# Editing a minibinder against a RelE/ParE family toxin

The starting design was a 65-residue helical minibinder that laid its first helix across a bacterial RelE/ParE family toxin from a type II toxin-antitoxin system. Every structure and outcome here was computed, and none rests on a binding measurement.

Target: MAFRLEYRESAARQLRKLDRPIARAILDYMDEVADLDDPRSKGKGLSGELVGLWRYRVGDFRIICRIVDSEVLIVALEIVHRANPYC

Starting binder: DEEEDNRIDLNMILRVLFMRRYRKSRKANPKKVKKILKKIEKLKDKSEDEMNSEFKKIMKEFEAQ

Near the start of that helix, Glu2, Asn6 and Asp9 faced a basic patch on the target, made of Lys44, Arg55, Arg57 and Arg62. Further along, the binder's Met12, Ile13, Leu14 and Val16 covered a nonpolar stretch including the target's Leu50, Ile64, Val80 and Pro85. The binder's fourth helix lay against the target loop from Ser47 to Glu49.

Each variant was compared with the reference, the best design up to that point, beginning with this one.

## The first helix and its neighbors

Glutamine in place of Glu2, with tyrosine in place of Asn52, came out far behind in the prediction. Glu2 had formed a salt bridge with the target's Arg57, and Asn52 a hydrogen bond with its Ser47. The variant could not be placed reliably, so lost charge and added bulk both remained possible causes.

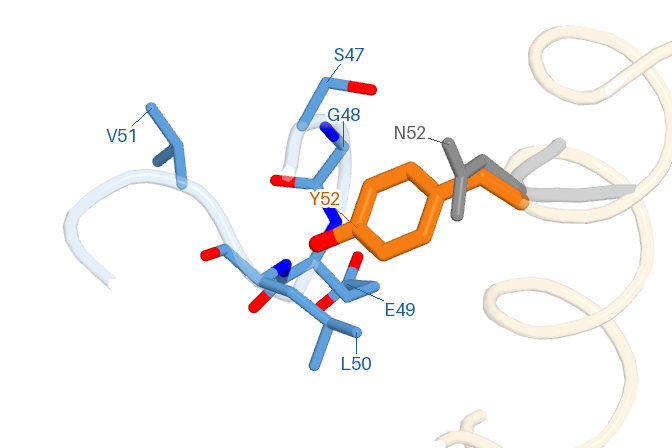
Tyrosine in place of Asn52, overlaid on the earlier pose near Ser47, Gly48 and Glu49, with the old side chain gray, the new one orange and target residues blue. In every panel, a dashed line is a polar contact in that particular model; only those that persist from model to model count as bonds in the text.

With proline in place of Met12, computed binding went down sharply. Methionine had rested against the target's Arg62, Val80, Arg82 and Pro85. No dependable pose emerged, probably because proline both shortens the side chain and disrupts a helix.

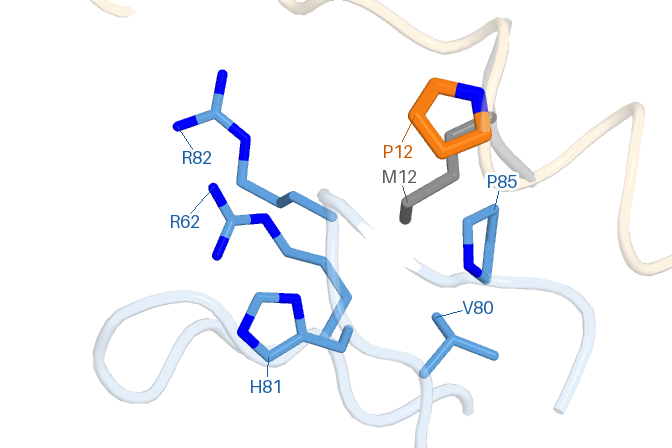
Proline in place of Met12, overlaid on the earlier pose near the target's Arg62, Val80, Arg82 and Pro85.

Alanine in place of both Leu10 and Val16, phenylalanine in place of Leu14 and lysine in place of Arg26 were together strongly disfavored by the calculation. Val16 had covered the target's Val80 and Pro85, and Leu14 its Leu50. Reshaping this nonpolar face may have spoiled the fit, though the pose was too uncertain to tell.

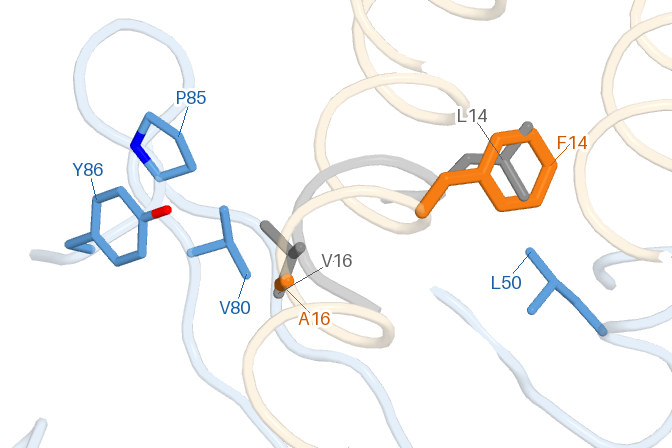
Alanine in place of Val16 and phenylalanine in place of Leu14, with the target's Leu50, Val80 and Pro85.

Lysine in place of Asn6 and phenylalanine in place of Ile13 were predicted to be very harmful as a pair. Asn6 had hydrogen-bonded to the target's Arg55 and Arg57, which would be expected to repel a lysine. Ile13 had nestled among the target's Leu46, Leu50, Arg55 and Ile64, where a ring might not fit. The model settled on no clear arrangement.

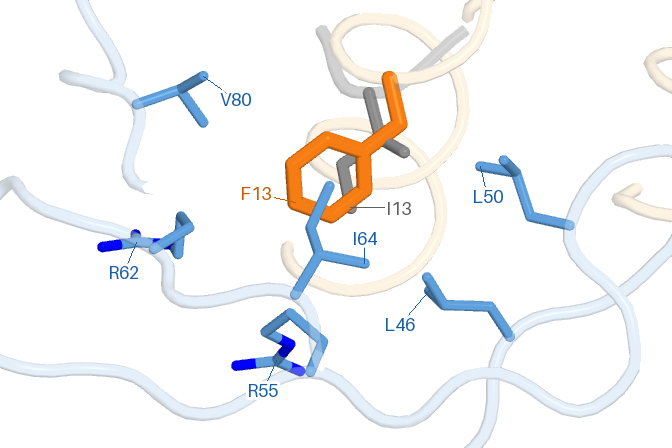
Phenylalanine in place of Ile13, among the target's Leu46, Leu50, Arg55 and Ile64.

A variant with glutamine in place of Asp9 and histidine in place of Phe55 fell far behind in the prediction. Asp9 had formed salt bridges with the target's Arg55, Arg57 and Arg62, which a neutral amide cannot reproduce. Phe55 had leaned on the target's Glu49, however, and without a trustworthy pose neither edit could be singled out.

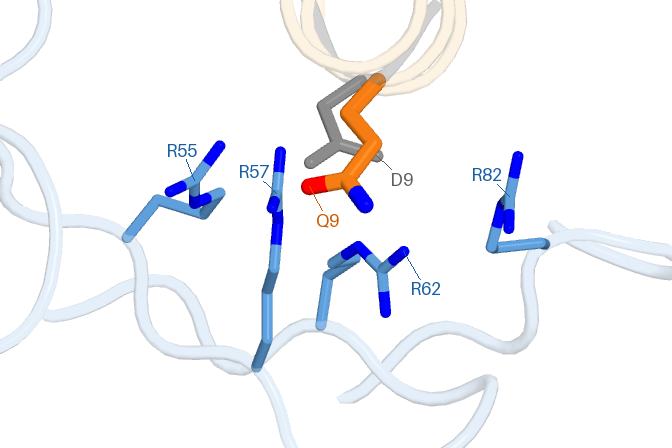
Glutamine in place of Asp9, overlaid on the earlier pose by the target's Arg55, Arg57 and Arg62.

Computed binding went down with tryptophan in place of Arg15 and leucine in place of Val16. Arginine had hydrogen-bonded to the target's Tyr86 and lain against it, whereas tryptophan only grazed it. Leucine kept the target's Val80 but lost Pro85. The binder's Met19 and Leu37 also left Tyr86, suggesting that the larger side chains unsettled this corner.

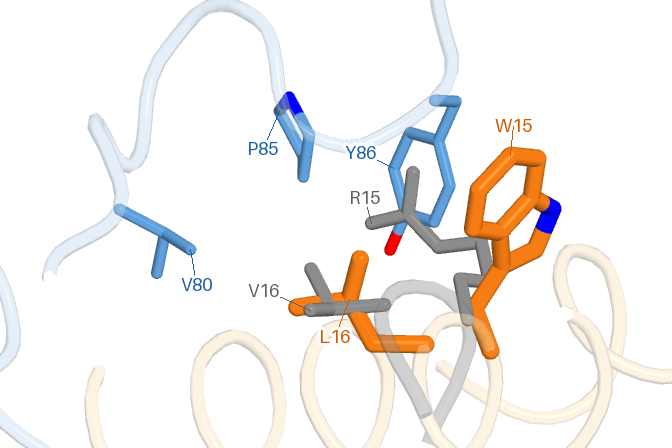
Leucine in place of Val16 and tryptophan in place of Arg15, beside the target's Val80, Pro85 and Tyr86.

The calculation favored leucine in place of Met12 with histidine in place of Lys56. Leucine gave up the target's Arg62 but held Val80, Arg82 and Pro85, and histidine made a hydrogen bond to its Glu49. Either that bond or a less flexible, helix-friendly side chain at position 12 could explain the gain. This variant became the reference.

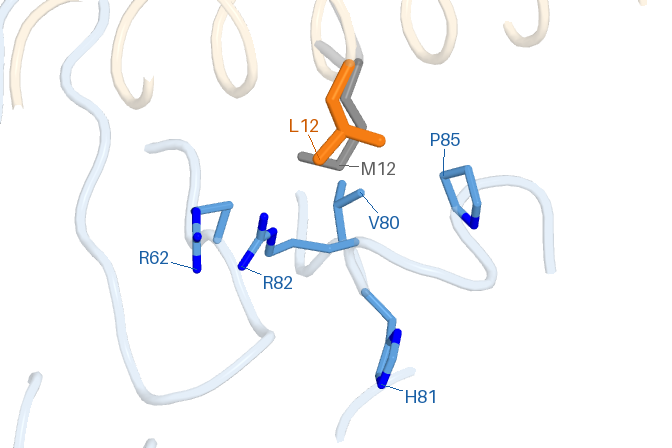
Leucine in place of Met12, near the target's Arg62, Val80, Arg82 and Pro85.

Glutamate in place of Leu14, with proline in place of Leu37, was predicted to do great harm. The leucines had touched the target's Leu50 and Tyr86, respectively. No convincing complex formed, plausibly because a charge met a nonpolar surface or proline disturbed the binder's third helix.

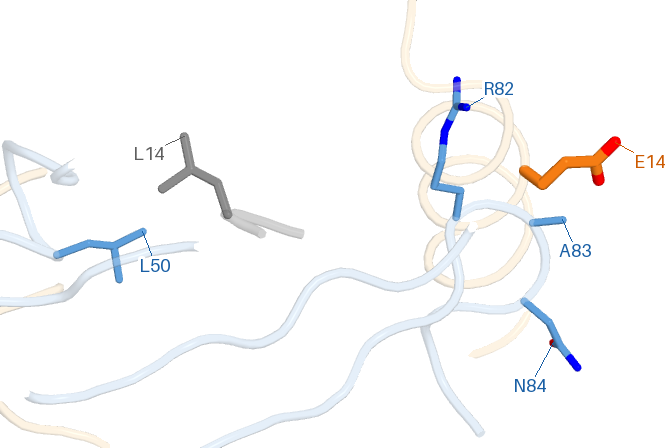
Glutamate in place of Leu14, overlaid on the earlier pose with the target's Leu50 among the residues drawn.

## Around the target's Ser47 loop and basic patch

Lysine in place of Glu2 and glutamate in place of Leu10 came out behind in the prediction. Leu10 had only brushed the target's Leu50, while glutamate reached Leu46 and Leu50 and hydrogen-bonded to Ser47. But position 2 lost its salt bridge to the target's Arg57, although the binder's Asp1 stepped in, and Asn6 lost its hydrogen bond there. Those losses may have outweighed the new contacts.

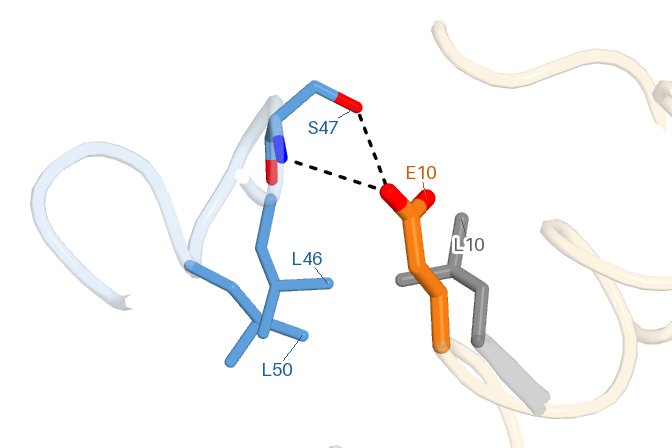
Glutamate in place of Leu10, beside the target's Leu46, Ser47 and Leu50.

Tyrosine in place of Leu10, on its own, sent computed binding up. It lay against the target's Ser47 and Leu50 and hydrogen-bonded to the backbone at Ser47 and Glu49. A ring with a polar tip seems to suit a loop offering both nonpolar surface and exposed backbone. Nearby, the binder's Glu48 traded the target's Lys44 for Ser47, and Asn52 moved from Ser47 to Glu49. The edit joined the reference.

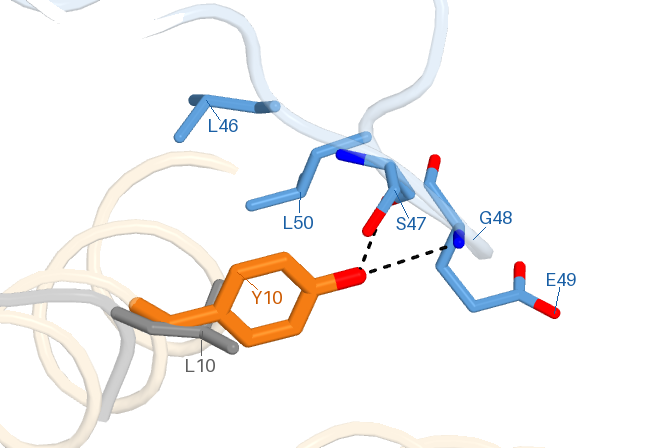
Tyrosine in place of Leu10, along the target loop from Leu46 to Leu50.

Serine in place of Asn11 was heavily disfavored by the calculation. Neither side chain touched the target consistently. The binder's Arg15 lost its hydrogen bond to the target's Tyr86, and Arg20 approached the like-charged target Arg8, but these shifts hardly explained so large a drop.

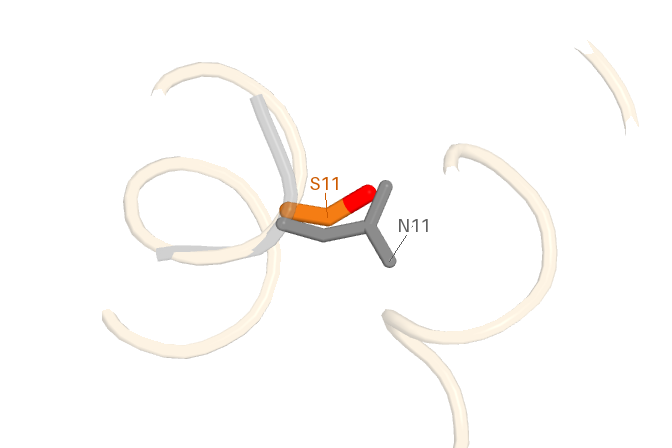
Serine in place of Asn11, with no target residue near enough to draw.

Glutamate in place of Asp5, aspartate in place of Asn6, phenylalanine in place of Met19 and lysine in place of His56 were together predicted to be helpful. Where asparagine had offered hydrogen bonds, Asp6 formed salt bridges with the target's Lys44, Arg55 and Arg57. The restored Lys56 paired with the target's Glu49, Phe19 kept the contact with Tyr86, and Glu5 stayed peripheral. Better charge matching was a likely reason, though no edit was isolated. All four were carried forward.

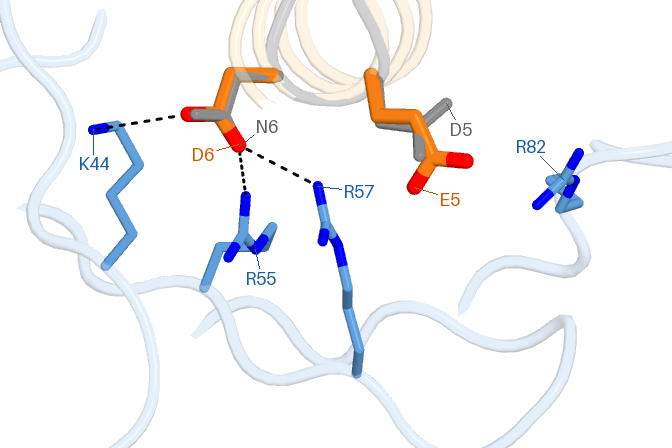
Aspartate in place of Asn6 and glutamate in place of Asp5, facing the target's Lys44, Arg55, Arg57 and Arg82.

With glutamine in place of Glu5, leucine in place of both Asp6 and Phe55, and asparagine in place of Glu48, computed binding dropped steeply. Leu6 still touched the target's Lys44 but could make no salt bridges, and positions 48 and 55 kept only a faint hold on the Ser47 loop. The binder shifted and its Asp9 parted from the target's Arg57, consistent with a need for negative charge here.

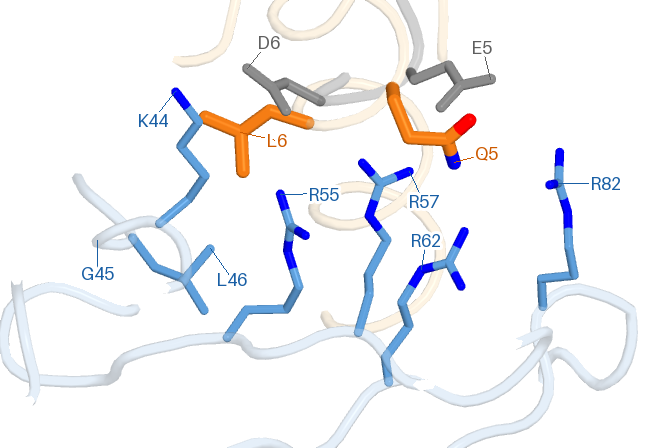
Leucine in place of Asp6 and glutamine in place of Glu5, near the target's Lys44, Arg55 and Arg57.

Glutamine in place of Ile13, phenylalanine in place of Leu14, valine in place of Glu48 and aspartate in place of Asn52 came out far behind in the prediction. Ile13 had sat against the target's Leu50 and Ile64, an awkward setting for a polar amide, and valine could not repeat Glu48's hydrogen bond to the target's Ser47. With the pose unresolved, these remained inferences.

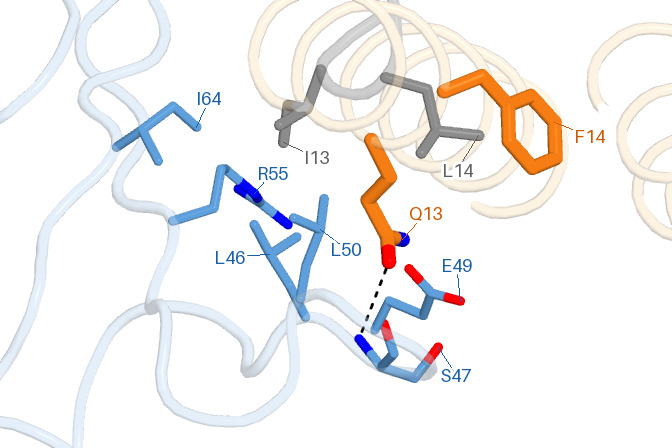
Glutamine in place of Ile13 and phenylalanine in place of Leu14, near the target's Leu50, Arg55 and Ile64.

The calculation also strongly disfavored glutamine in place of Leu14 with aspartate in place of Asn52. Gln14 scarcely reached the target's Leu50, which leucine had covered. Asn52 had hydrogen-bonded to the backbone of the target's Glu49, but aspartate lost steady contact, perhaps repelled by that acidic residue.

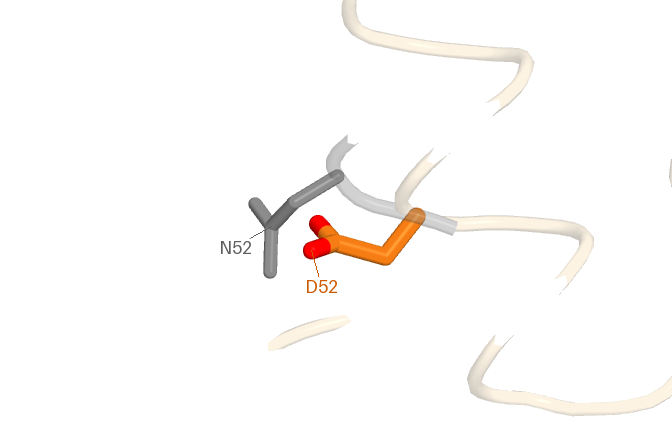
Aspartate in place of Asn52, with the old binder overlaid on the new pose and no target residue near enough to draw.

## The rim and the outer helices

Phenylalanine in place of Leu37 was predicted to be harmful. Leucine had rested on the target's Tyr86, whereas the ring merely skimmed Pro85. The binder's Arg15 lost its hydrogen bond to Tyr86 and Val16 slid from Pro85 to Tyr86, suggesting that the extra bulk rearranged this corner.

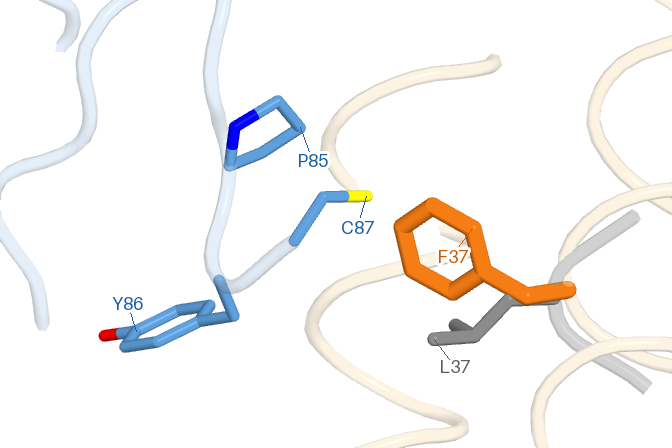
Phenylalanine in place of Leu37, near the target's Pro85, Tyr86 and Cys87.

Computed binding went up with asparagine in place of Tyr22 and valine in place of Arg26. Neither position held the target before or after, so contacts did not account for the gain, which may have come from the binder's own fold. The variant became the reference.

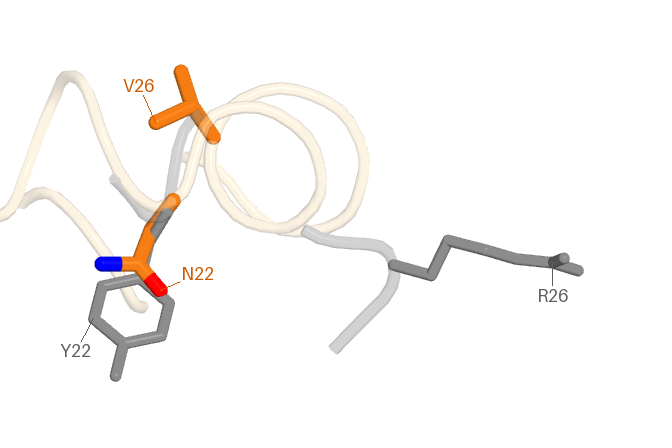
Asparagine in place of Tyr22 and valine in place of Arg26, with no target residue near enough to draw.

Glutamine in place of Glu48 was predicted to be harmless, with no clear benefit. It kept the hydrogen bond to the target's Ser47, so reach and polarity seemed to matter more than charge. The reference retained glutamate.

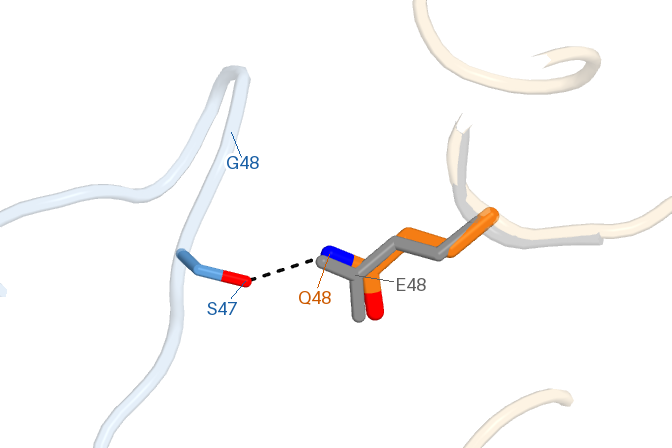
Glutamine in place of Glu48, beside the target's Ser47 and Gly48.

## The interface as a whole

The best design carried Glu5, Asp6, Tyr10, Leu12, Phe19, Asn22 and Val26. It came out far ahead of the start in the prediction, with a confidently modelled interface in which Glu5 also paired with the target's Arg82.

Final binder: DEEEEDRIDYNLILRVLFFRRNRKSVKANPKKVKKILKKIEKLKDKSEDEMNSEFKKIMKEFEAQ

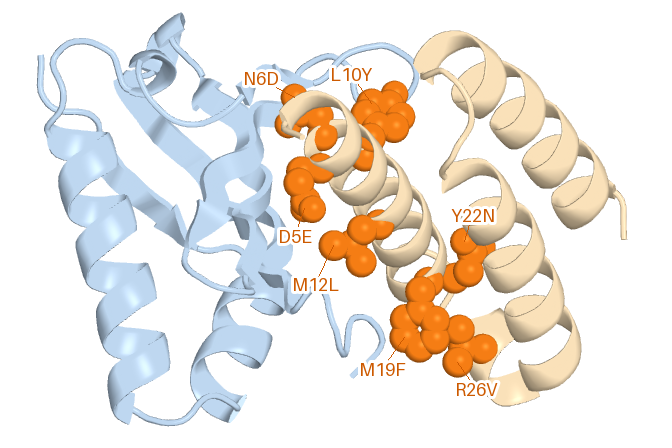
The final complex, with the target pale blue, the binder pale orange and side chains that differ from the start as orange spheres.

The predictions favored acidic side chains at binder positions 2, 6 and 9, facing the target's Lys44, Arg55, Arg57 and Arg62. They favored aliphatic residues at 12, 13, 14 and 16 over the target's Leu50, Ile64, Val80 and Pro85. Along the target's Ser47 loop, the preferred set was tyrosine at 10, a long polar side chain at 48 and asparagine at 52. Around its Tyr86, it was arginine at 15, phenylalanine or methionine at 19 and leucine at 37.

The calculation disfavored proline within helices, serine at 11 and phenylalanine at 37. It also went against variants that removed acids or added lysine opposite the basic patch, or made positions 13, 14 and 16 bulkier or polar, although those edits were tested only in combination.